Side-chain changes in a minibinder modelled against a Halomicroarcula dUTPase

A phenylalanine next to the target's N-terminus lies against two helices of the starting binder, at one end of a site that runs across several strands to a short helix. The target is deoxyuridine 5'-triphosphate nucleotidohydrolase (dUTPase) from Halomicroarcula, possibly one domain of the full protein, and the binder has 70 residues. All structures and effects on binding described here come from computation, and none from laboratory measurement.

Target sequence: MFKSGAFVADRLGDVREAQVQPNGVDLTLGAVYEQIEPGRIEQGGKTVGERRELDAEDGVYSLERGGYVVEYADRVVIPEGHVGFLYPRSSLLRNSCMLDTAVWDAGYEGRGEGLLEVHHPIELAEGARIAQLVLAEAAHEGTYEGSYQRENLD

Starting binder sequence: MSYEEHKDDLEELGRQIAEETSSPVARRYAQQAVNIAEFLFDVYGGAPASPQSEAFFEQLKQEIRDLLRQ

Predicted complex (target, then binder):
Amino acid sequence: MFKSGAFVADRLGDVREAQVQPNGVDLTLGAVYEQIEPGRIEQGGKTVGERRELDAEDGVYSLERGGYVVEYADRVVIPEGHVGFLYPRSSLLRNSCMLDTAVWDAGYEGRGEGLLEVHHPIELAEGARIAQLVLAEAAHEGTYEGSYQRENLD
Amino acid sequence: MSYEEHKDDLEELGRQIAEETSSPVARRYAQQAVNIAEFLFDVYGGAPASPQSEAFFEQLKQEIRDLLRQ
């Protein structure tokens, strides 16, 4: 079951009020990278192509159509018994950008990365809110309803 | 609604996106929404969605419907 934005914010600890939403916490843009060399994936190994960090002019990234890696500025914490999902804010979608994400496992702590697909040129400011982190309980706790809530109370 | 019913709804919206639009953004967002619903269905099955989960799934469905209008 999904948790409130207040629950998520409390776990991250260092977020601004503007980042807290009813169902999650908005994450902010920290850095943008583009791959400059090809990668290779084989049956027995892989290499990620070399990438470079893009420069922001006066705190703004001007991005042409392409694929980019974004690094979030916020420290993410996924507590035990939970899983994290990131999804793009609607402002990206409405500007023809998609932010792809994966499931973030319990126990993760760090700054994450995501694939940004730019299908029409866009300007993104450093610190812009681009994604929302939501947390869901990962175990079958819906089947333990009442048992964990009440069995641990005296 | 149950987690299963939300997954079924999102899968249907994903099929509609694939049939009715060429937008790569709409297709990727719909697939991401389906993947989230499938993960939670694998955890919760046919259990009723919590109020927070209900609100989140309805938000995803609404965004997909909005993208269908583009």
């Amino acid at each position: 079951m999904f948790k409130s934005g207040a629950f998520v914010a409390d776990r991250l600890g260092d977020v601004r009020e503007a980042q807290v939403q009813p169902n999650g916490v908005d994450l902010t843009l920290g850095a943008v990278y583009e791959q400059i060399e090809p990668g290779r994936i084989e049956q027995g190994g892989k290499t990620v192509g070399e990438r470079r960090e893009l420069d922001a002019e006066d705190g703004v990234y001007s991005l042409e159509r392409g694929g980019y890696v974004v690094e979030y500025a916020d420290r993410v914490v996924i507590p035990e018994g939970h899983v994290g999902f990131l999804y793009p804010r609607s402002s990206l979608l409405r500007n023809s950008c998609m932010l792809d994400t994966a499931v973030w496992d319990a126990g993760y702590e760090g700054r994450g990365e995501g694939l940004l697909e730019v299908h029409h040129p866009i300007e993104l400011a450093e610190g812009a809110r681009i994604a929302q982190l939501v947390l869901a309980e990962a175990a079958h706790e819906g089947t333990y309803e009442g048992s964990y809530q009440r069995e641990n109370l005296d | 609604m149950s987690y299963e019913e939300h997954k079924d709804d999102l899968e249907e919206l994903g099929r509609q996106i694939a049939e009715e639009t060429s937008s790569p953004v709409a297709r990727r967002y719909a697939q991401q929404a389906v993947n989230i619903a499938e993960f939670l269905f694998d955890v919760y099955g046919g259990a009723p969605a919590s109020p927070q989960s209900e609100a989140f799934f309805e938000q995803l469905k609404q965004e997909i419907r909005d993208l269908l209008r583009q």

Each design changes the parent, meaning the best binder up to that point, and is compared with it.

The first design, Q32M in the binder's second helix, is predicted to enhance affinity for the target. Gln32 donates a hydrogen bond to the backbone of target Leu86 and lies against Tyr87 and Met98. Methionine gives up that bond, keeps the other contacts and also reaches Pro88 and Thr101, while binder Leu67 comes to touch target Leu93. A flexible nonpolar chain probably suits this largely hydrophobic patch better than an amide. Q32M is carried forward.

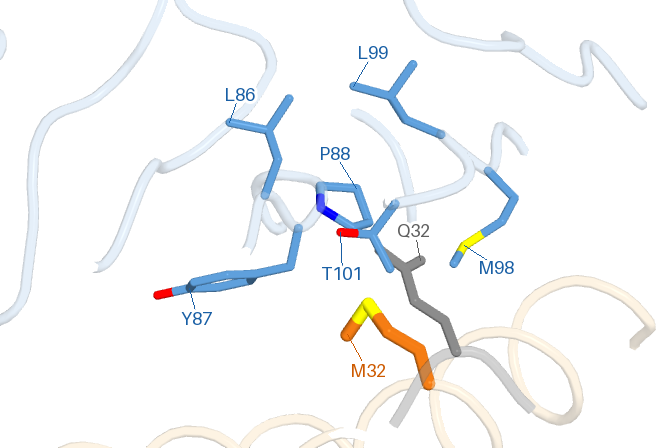
Q32M beside target Leu86, Tyr87, Pro88, Met98 and Thr101, with the old side chain in gray, the new one in orange and target residues in blue. In every panel, a dashed line is a polar contact in that particular model; the description keeps to bonds found in a majority of the models.

Judged against this parent, L67T in the third helix confers diminished binding in the model. Leucine rests on target Leu93, whereas the shorter, more polar threonine makes no lasting contact. A new contact between binder Leu60 and target Tyr87 apparently does not compensate, and Leu67 stays.

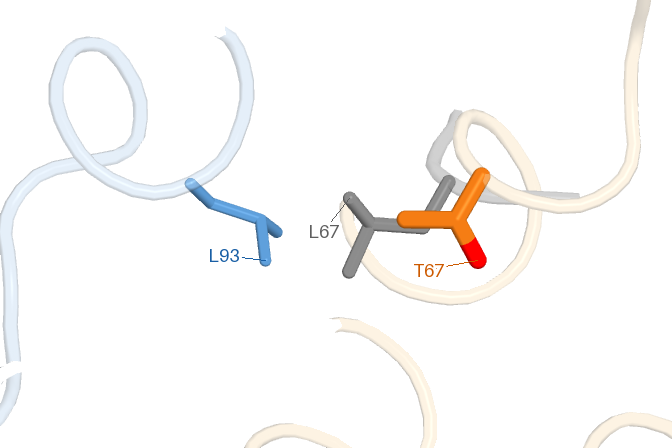
L67T beside target Leu93.

For F39S in the second helix, predicted binding is lower. The phenylalanine ring covers Val83 and Phe85 on the target's strand, and serine touches only Phe85. Binder Gln52, Gln59 and Glu63 also lose contacts with target Lys3, Asn23 and Ser90, respectively. The strand seems to need a large hydrophobic partner, and Phe39 is retained.

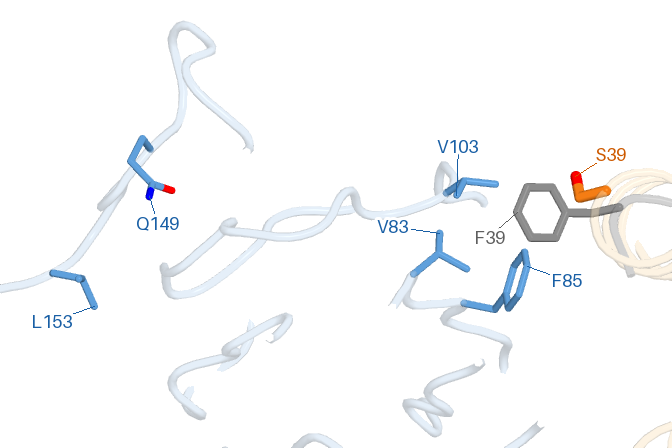
F39S with target Val83, Phe85 and nearby residues.

One would expect the L40M variant to bind the target more tightly than the parent. Both side chains, in the second helix, contact target Phe2 and Ala136, but methionine exchanges Phe85 for Met1. Binder Gln52 also gains hydrogen bonds to target Asn23 and the backbone of Pro22. The longer, unbranched chain may fit more easily against the target's N-terminus. L40M joins the parent.

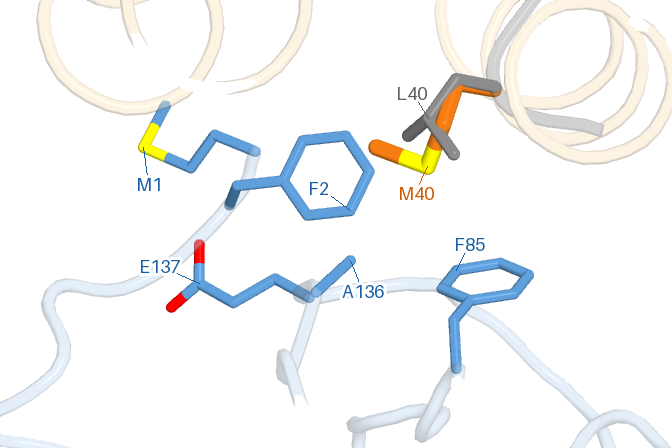
L40M among target Met1, Phe2, Phe85 and Ala136.

S50A, in the loop between the binder's second and third helices, is predicted to reduce affinity. Serine and alanine both touch target Met1, so the contacts do not explain the difference. The hydroxyl may help organize the loop, and Ser50 is kept.

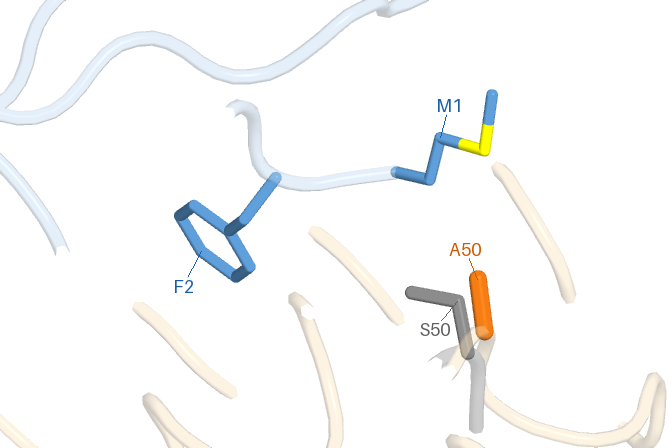
S50A near target Met1 and Phe2.

Relative to the parent, Q52D in the third helix confers weaker computed binding. Gln52 lies along target Phe2, Lys3 and Ser4 and hydrogen bonds to Asn23 and the Pro22 backbone. Aspartate retains only the Lys3 and Ser4 contacts. It is shorter and cannot donate a hydrogen bond as an amide can, which plausibly accounts for the loss. The change is dropped.

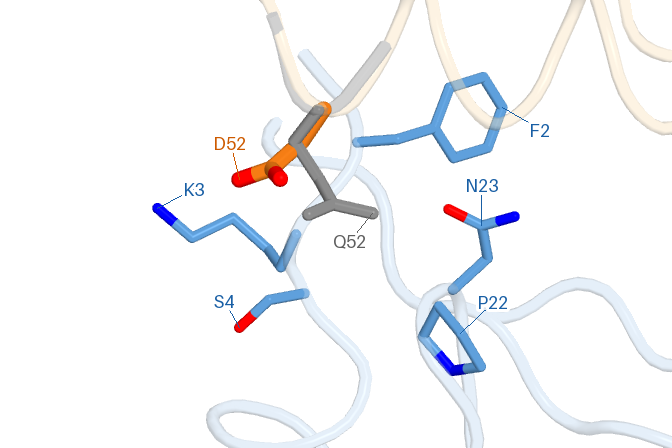
Q52D with target Phe2, Lys3, Ser4, Pro22 and Asn23.

For Q59E, also in the third helix, modelled binding is higher. Glutamine and glutamate both hydrogen bond to target Asn23 and Tyr87, and the only added contact is elsewhere, between binder Tyr29 and target Met98. A carboxylate may accept these bonds more strongly, but the contacts leave the cause of the gain open. Q59E is carried forward.

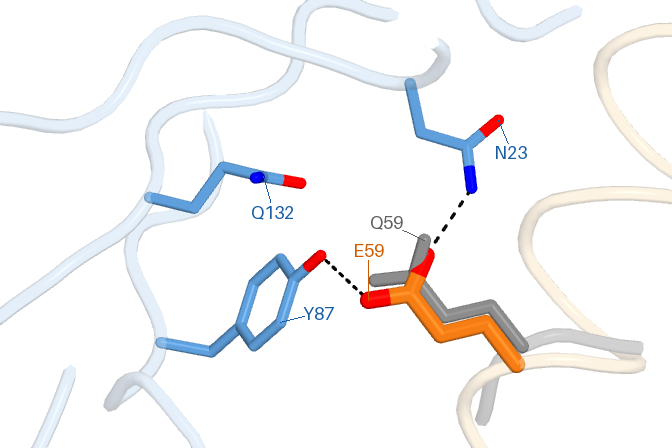
Q59E beside target Asn23, Tyr87 and Gln132.

The variant combining M32L and S53D would be expected to bind far more weakly than the parent. Leucine keeps target Tyr87 but loses Met98 and Thr101, suggesting that a branched chain lacks methionine's reach. In the third helix, Asp53 preserves serine's contact and backbone hydrogen bond with target Phe2 and adds Met1, though it brings a charge close to nonpolar groups. Binder Val43 leaves target Ala138, and binder Gln52 leaves Phe2 and Ser4. Either change could be responsible, and neither is kept.

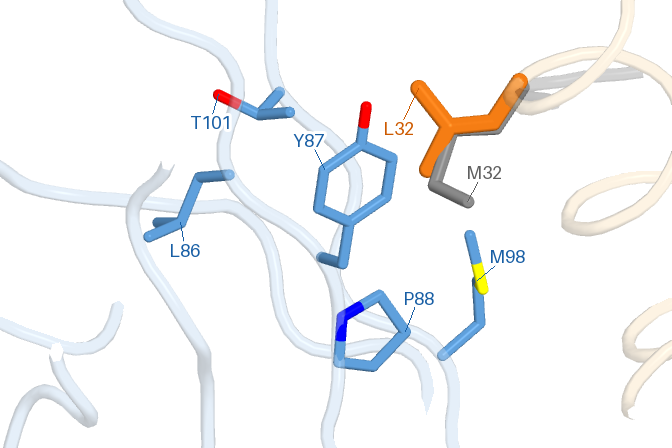
M32L with target Tyr87, Met98, Thr101 and their neighbors.

M40Y together with S53W is predicted to reduce affinity sharply. In the parent, Met40 touches target Met1, Phe2 and Ala136, and Ser53 sits against Phe2 and bonds to its backbone. The variant cannot be placed reliably on the target, so its contacts are unknown. Crowding around Phe2 by one or both aromatic rings is a reasonable inference. The parent stands.

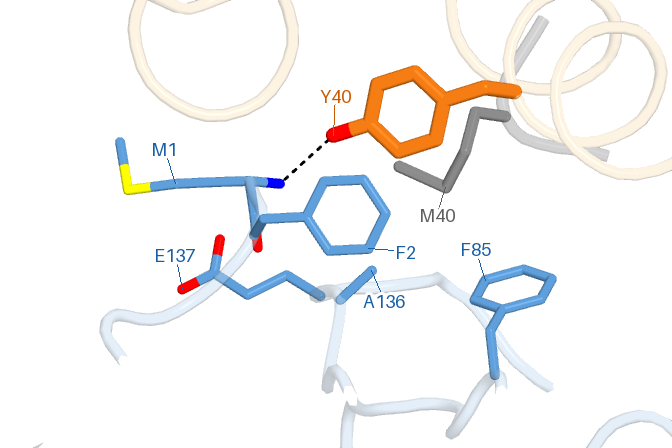
M40Y near target Met1, Phe2, Phe85 and Ala136.

Set against the parent, Y29K in the second helix confers greatly diminished binding in the prediction. Tyrosine spans target Pro88, Leu93 and Met98, while lysine touches only Leu93. Binder Met32 picks up Pro88, but binder Val25 loses target Cys97 and binder Glu63 loses Leu93. A narrow, charged chain is probably a poor substitute for a broad ring on this nonpolar surface, and Tyr29 stays.

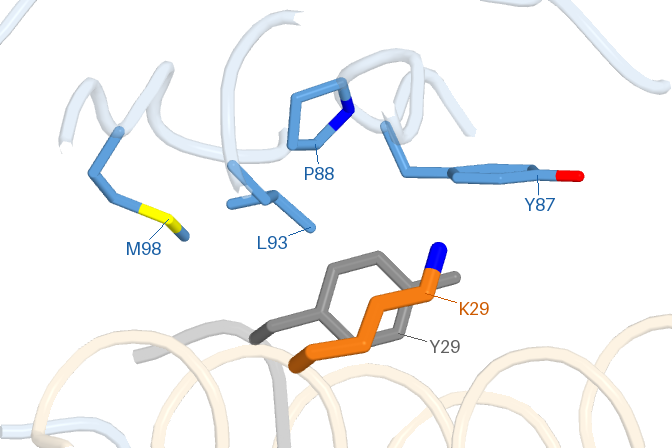
Y29K among target Tyr87, Pro88, Leu93 and Met98.

For V43E with F56V, computed binding is higher. In the second helix, Glu43 keeps valine's contact with target Ala138 and adds a hydrogen bond to the Ala139 backbone. In the third, Val56 keeps target Phe2 and Asn23 but gives up the ring's contacts with Tyr87 and Val134. Binder Glu59 gains a hydrogen bond to target Gln132, Leu60 meets Tyr87, and Glu63 meets Ser90, while binder Met32 loses target Thr101 and Gln52 loses its bond to Pro22. The smaller residue at 56 may let the helix settle closer, but the two changes cannot be credited separately. Both are carried forward.

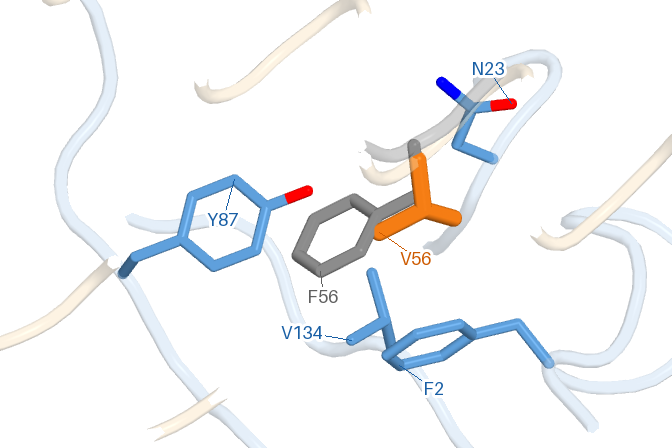
F56V with target Phe2, Asn23, Tyr87 and Val134.

One would expect the variant with P24L and Y44K, both in the second helix, to bind more weakly than this parent. Pro24 rests against target His119, which leucine only grazes. Tyr44 lies on target Met1 and hydrogen bonds to the backbones of Met1 and Glu137, whereas lysine keeps just a marginal contact with Met1. Both ends of the helix appear to loosen, in unknown proportion, and the pair is discarded.

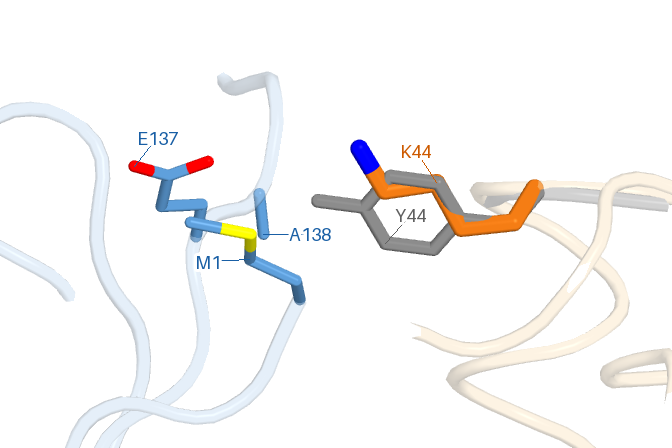
Y44K near target Met1, Glu137 and Ala138.

E43K combined with V56A is predicted to reduce affinity substantially. Lys43 makes the same contacts as glutamate with target Ala138 and the Ala139 backbone. Ala56 keeps target Phe2 but loses Asn23. Binder Glu59 loses its bonds to target Tyr87 and Gln132, and Glu63 leaves Ser90, although binder Met40 regains target Phe85 and Gln52 regains Pro22. Alanine may be too small to support the third helix, or lysine may be unfavorable in a way the contacts do not show. Neither change is retained.

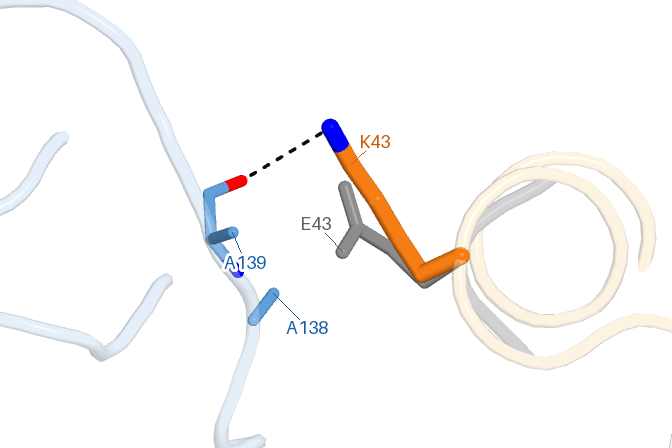
E43K beside target Ala138 and Ala139.

Judged against the parent, S22D with E59Q confers essentially no change in predicted binding. Binder position 22, in the loop before the second helix, has no persistent target contact as either residue. Gln59 still hydrogen bonds to target Asn23 and Gln132 but no longer to Tyr87. Glutamate's earlier advantage may depend on its surroundings, or S22D may offset the reversion. The parent is unchanged.

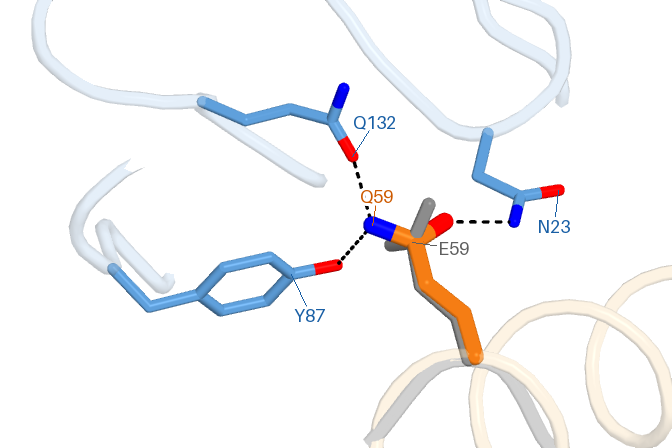
E59Q with target Asn23, Tyr87 and Gln132.

For V25A with A55S, modelled binding is about steady. Val25, in the second helix, touches target Leu93, Ser96, Cys97 and His119, and alanine keeps only Ser96. In the third helix, Ser55 retains the backbone hydrogen bond to target Asn23 and adds one from its hydroxyl, while binder Gln52 bonds again to the Pro22 backbone. The polar gains may balance the lost packing, so this does not show that Val25 is dispensable. The pair is not adopted.

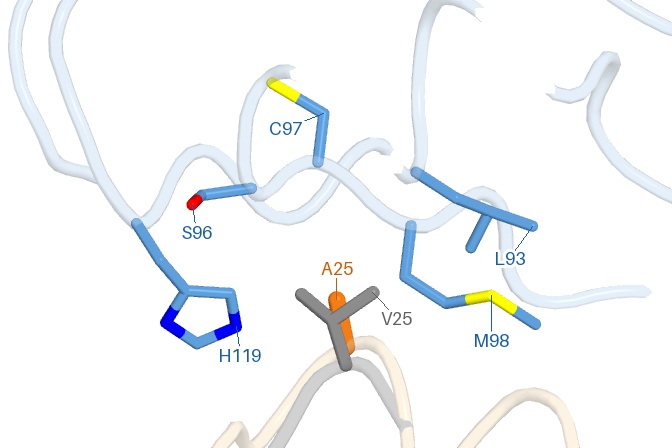
V25A among target Leu93, Ser96, Cys97 and His119.

The variant carrying Y44N and E59N would be expected to bind more weakly than the parent. Asn44 loses tyrosine's bonds to the backbones of target Met1 and Glu137 and scarcely reaches Met1. Asn59 loses the bonds to target Asn23, Tyr87 and Gln132, remaining in only faint contact with Asn23. Binder Ser53 also stops packing against target Phe2. Asparagine looks too short at both positions, though their contributions are not separated, and both changes are dropped.

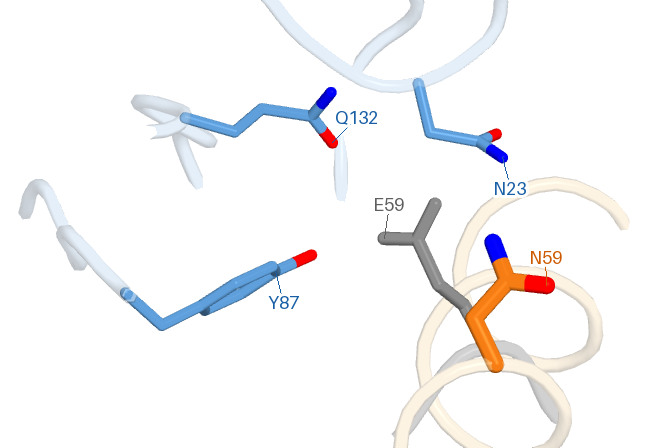
E59N beside target Asn23, Tyr87 and Gln132.

E63W in the third helix is predicted to reduce affinity by a wide margin. Glutamate forms a salt bridge with target Arg94, hydrogen bonds to Ser90 and touches Leu93. Tryptophan lies against Tyr87, Pro88 and Ser90 and makes neither polar interaction. Binder Ile36 gains target Phe2, but Pro24 loses His119 and Val25 loses Ser96 and Cys97. The ring probably displaces this end of the binder as well as removing a charge pair. Glu63 is kept.

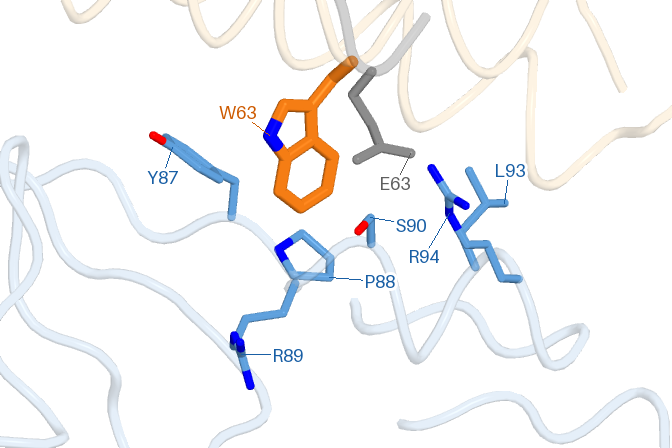
E63W with target Tyr87, Pro88, Ser90, Leu93 and Arg94.

Compared with the parent, L60F in the third helix confers diminished computed binding. Both side chains contact target Tyr87, but with phenylalanine, binder Gln52 and Glu59 lose their hydrogen bonds to target Asn23 and binder Ser53 no longer packs against target Phe2. The larger ring may lift the helix away from these partners, and Leu60 stays.

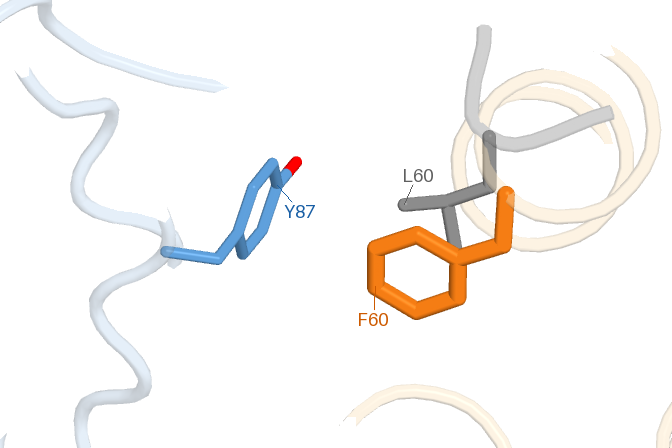
L60F beside target Tyr87.

The best design overall is the parent produced by V43E and F56V, which also carries Q32M, L40M and Q59E. It is predicted to bind far better than the starting binder, and its interface is modelled with confidence.

Final binder sequence: MSYEEHKDDLEELGRQIAEETSSPVARRYAQMAVNIAEFMFDEYGGAPASPQSEAVFEELKQEIRDLLRQ

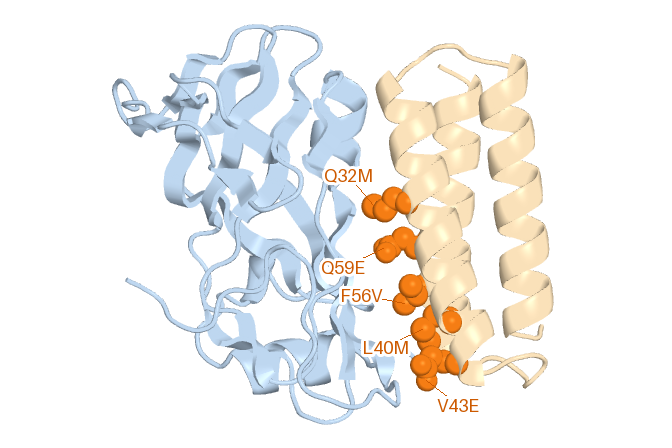
The final complex, with the target in pale blue, the binder in pale orange and side chains that differ from the start as orange spheres.

Against this target, the predictions favor a second helix that covers the nonpolar surface: tyrosine at binder position 29 over target Pro88, Leu93 and Met98, methionine at 32 beside Tyr87, phenylalanine at 39 over Val83 and Phe85, and methionine at 40 against Met1 and Phe2. Tyr44 and Glu43 bond to the target's backbone at the edge, though each is altered only in paired changes. Binder Pro24, Val25, Ile36 and Phe57 supply further packing, and the salt bridges from binder Arg28 to target Asp100 and Glu117 and from binder Asp66 to target Arg94 persist but are untested.

Along the third helix, the predictions favor polar side chains with enough reach: glutamine at 52 for target Asn23, glutamate or possibly glutamine at 59 for Asn23 and Gln132, and glutamate at 63 for Ser90 and Arg94. The favored design surrounds these with serines at 50 and 53, valine at 56 and leucines at 60 and 67. The predictions disfavor small or charged replacements for the rings at 29 and 39, shortened polar chains at 52 and probably 59, and added aromatic bulk at 60 and 63 or around target Phe2.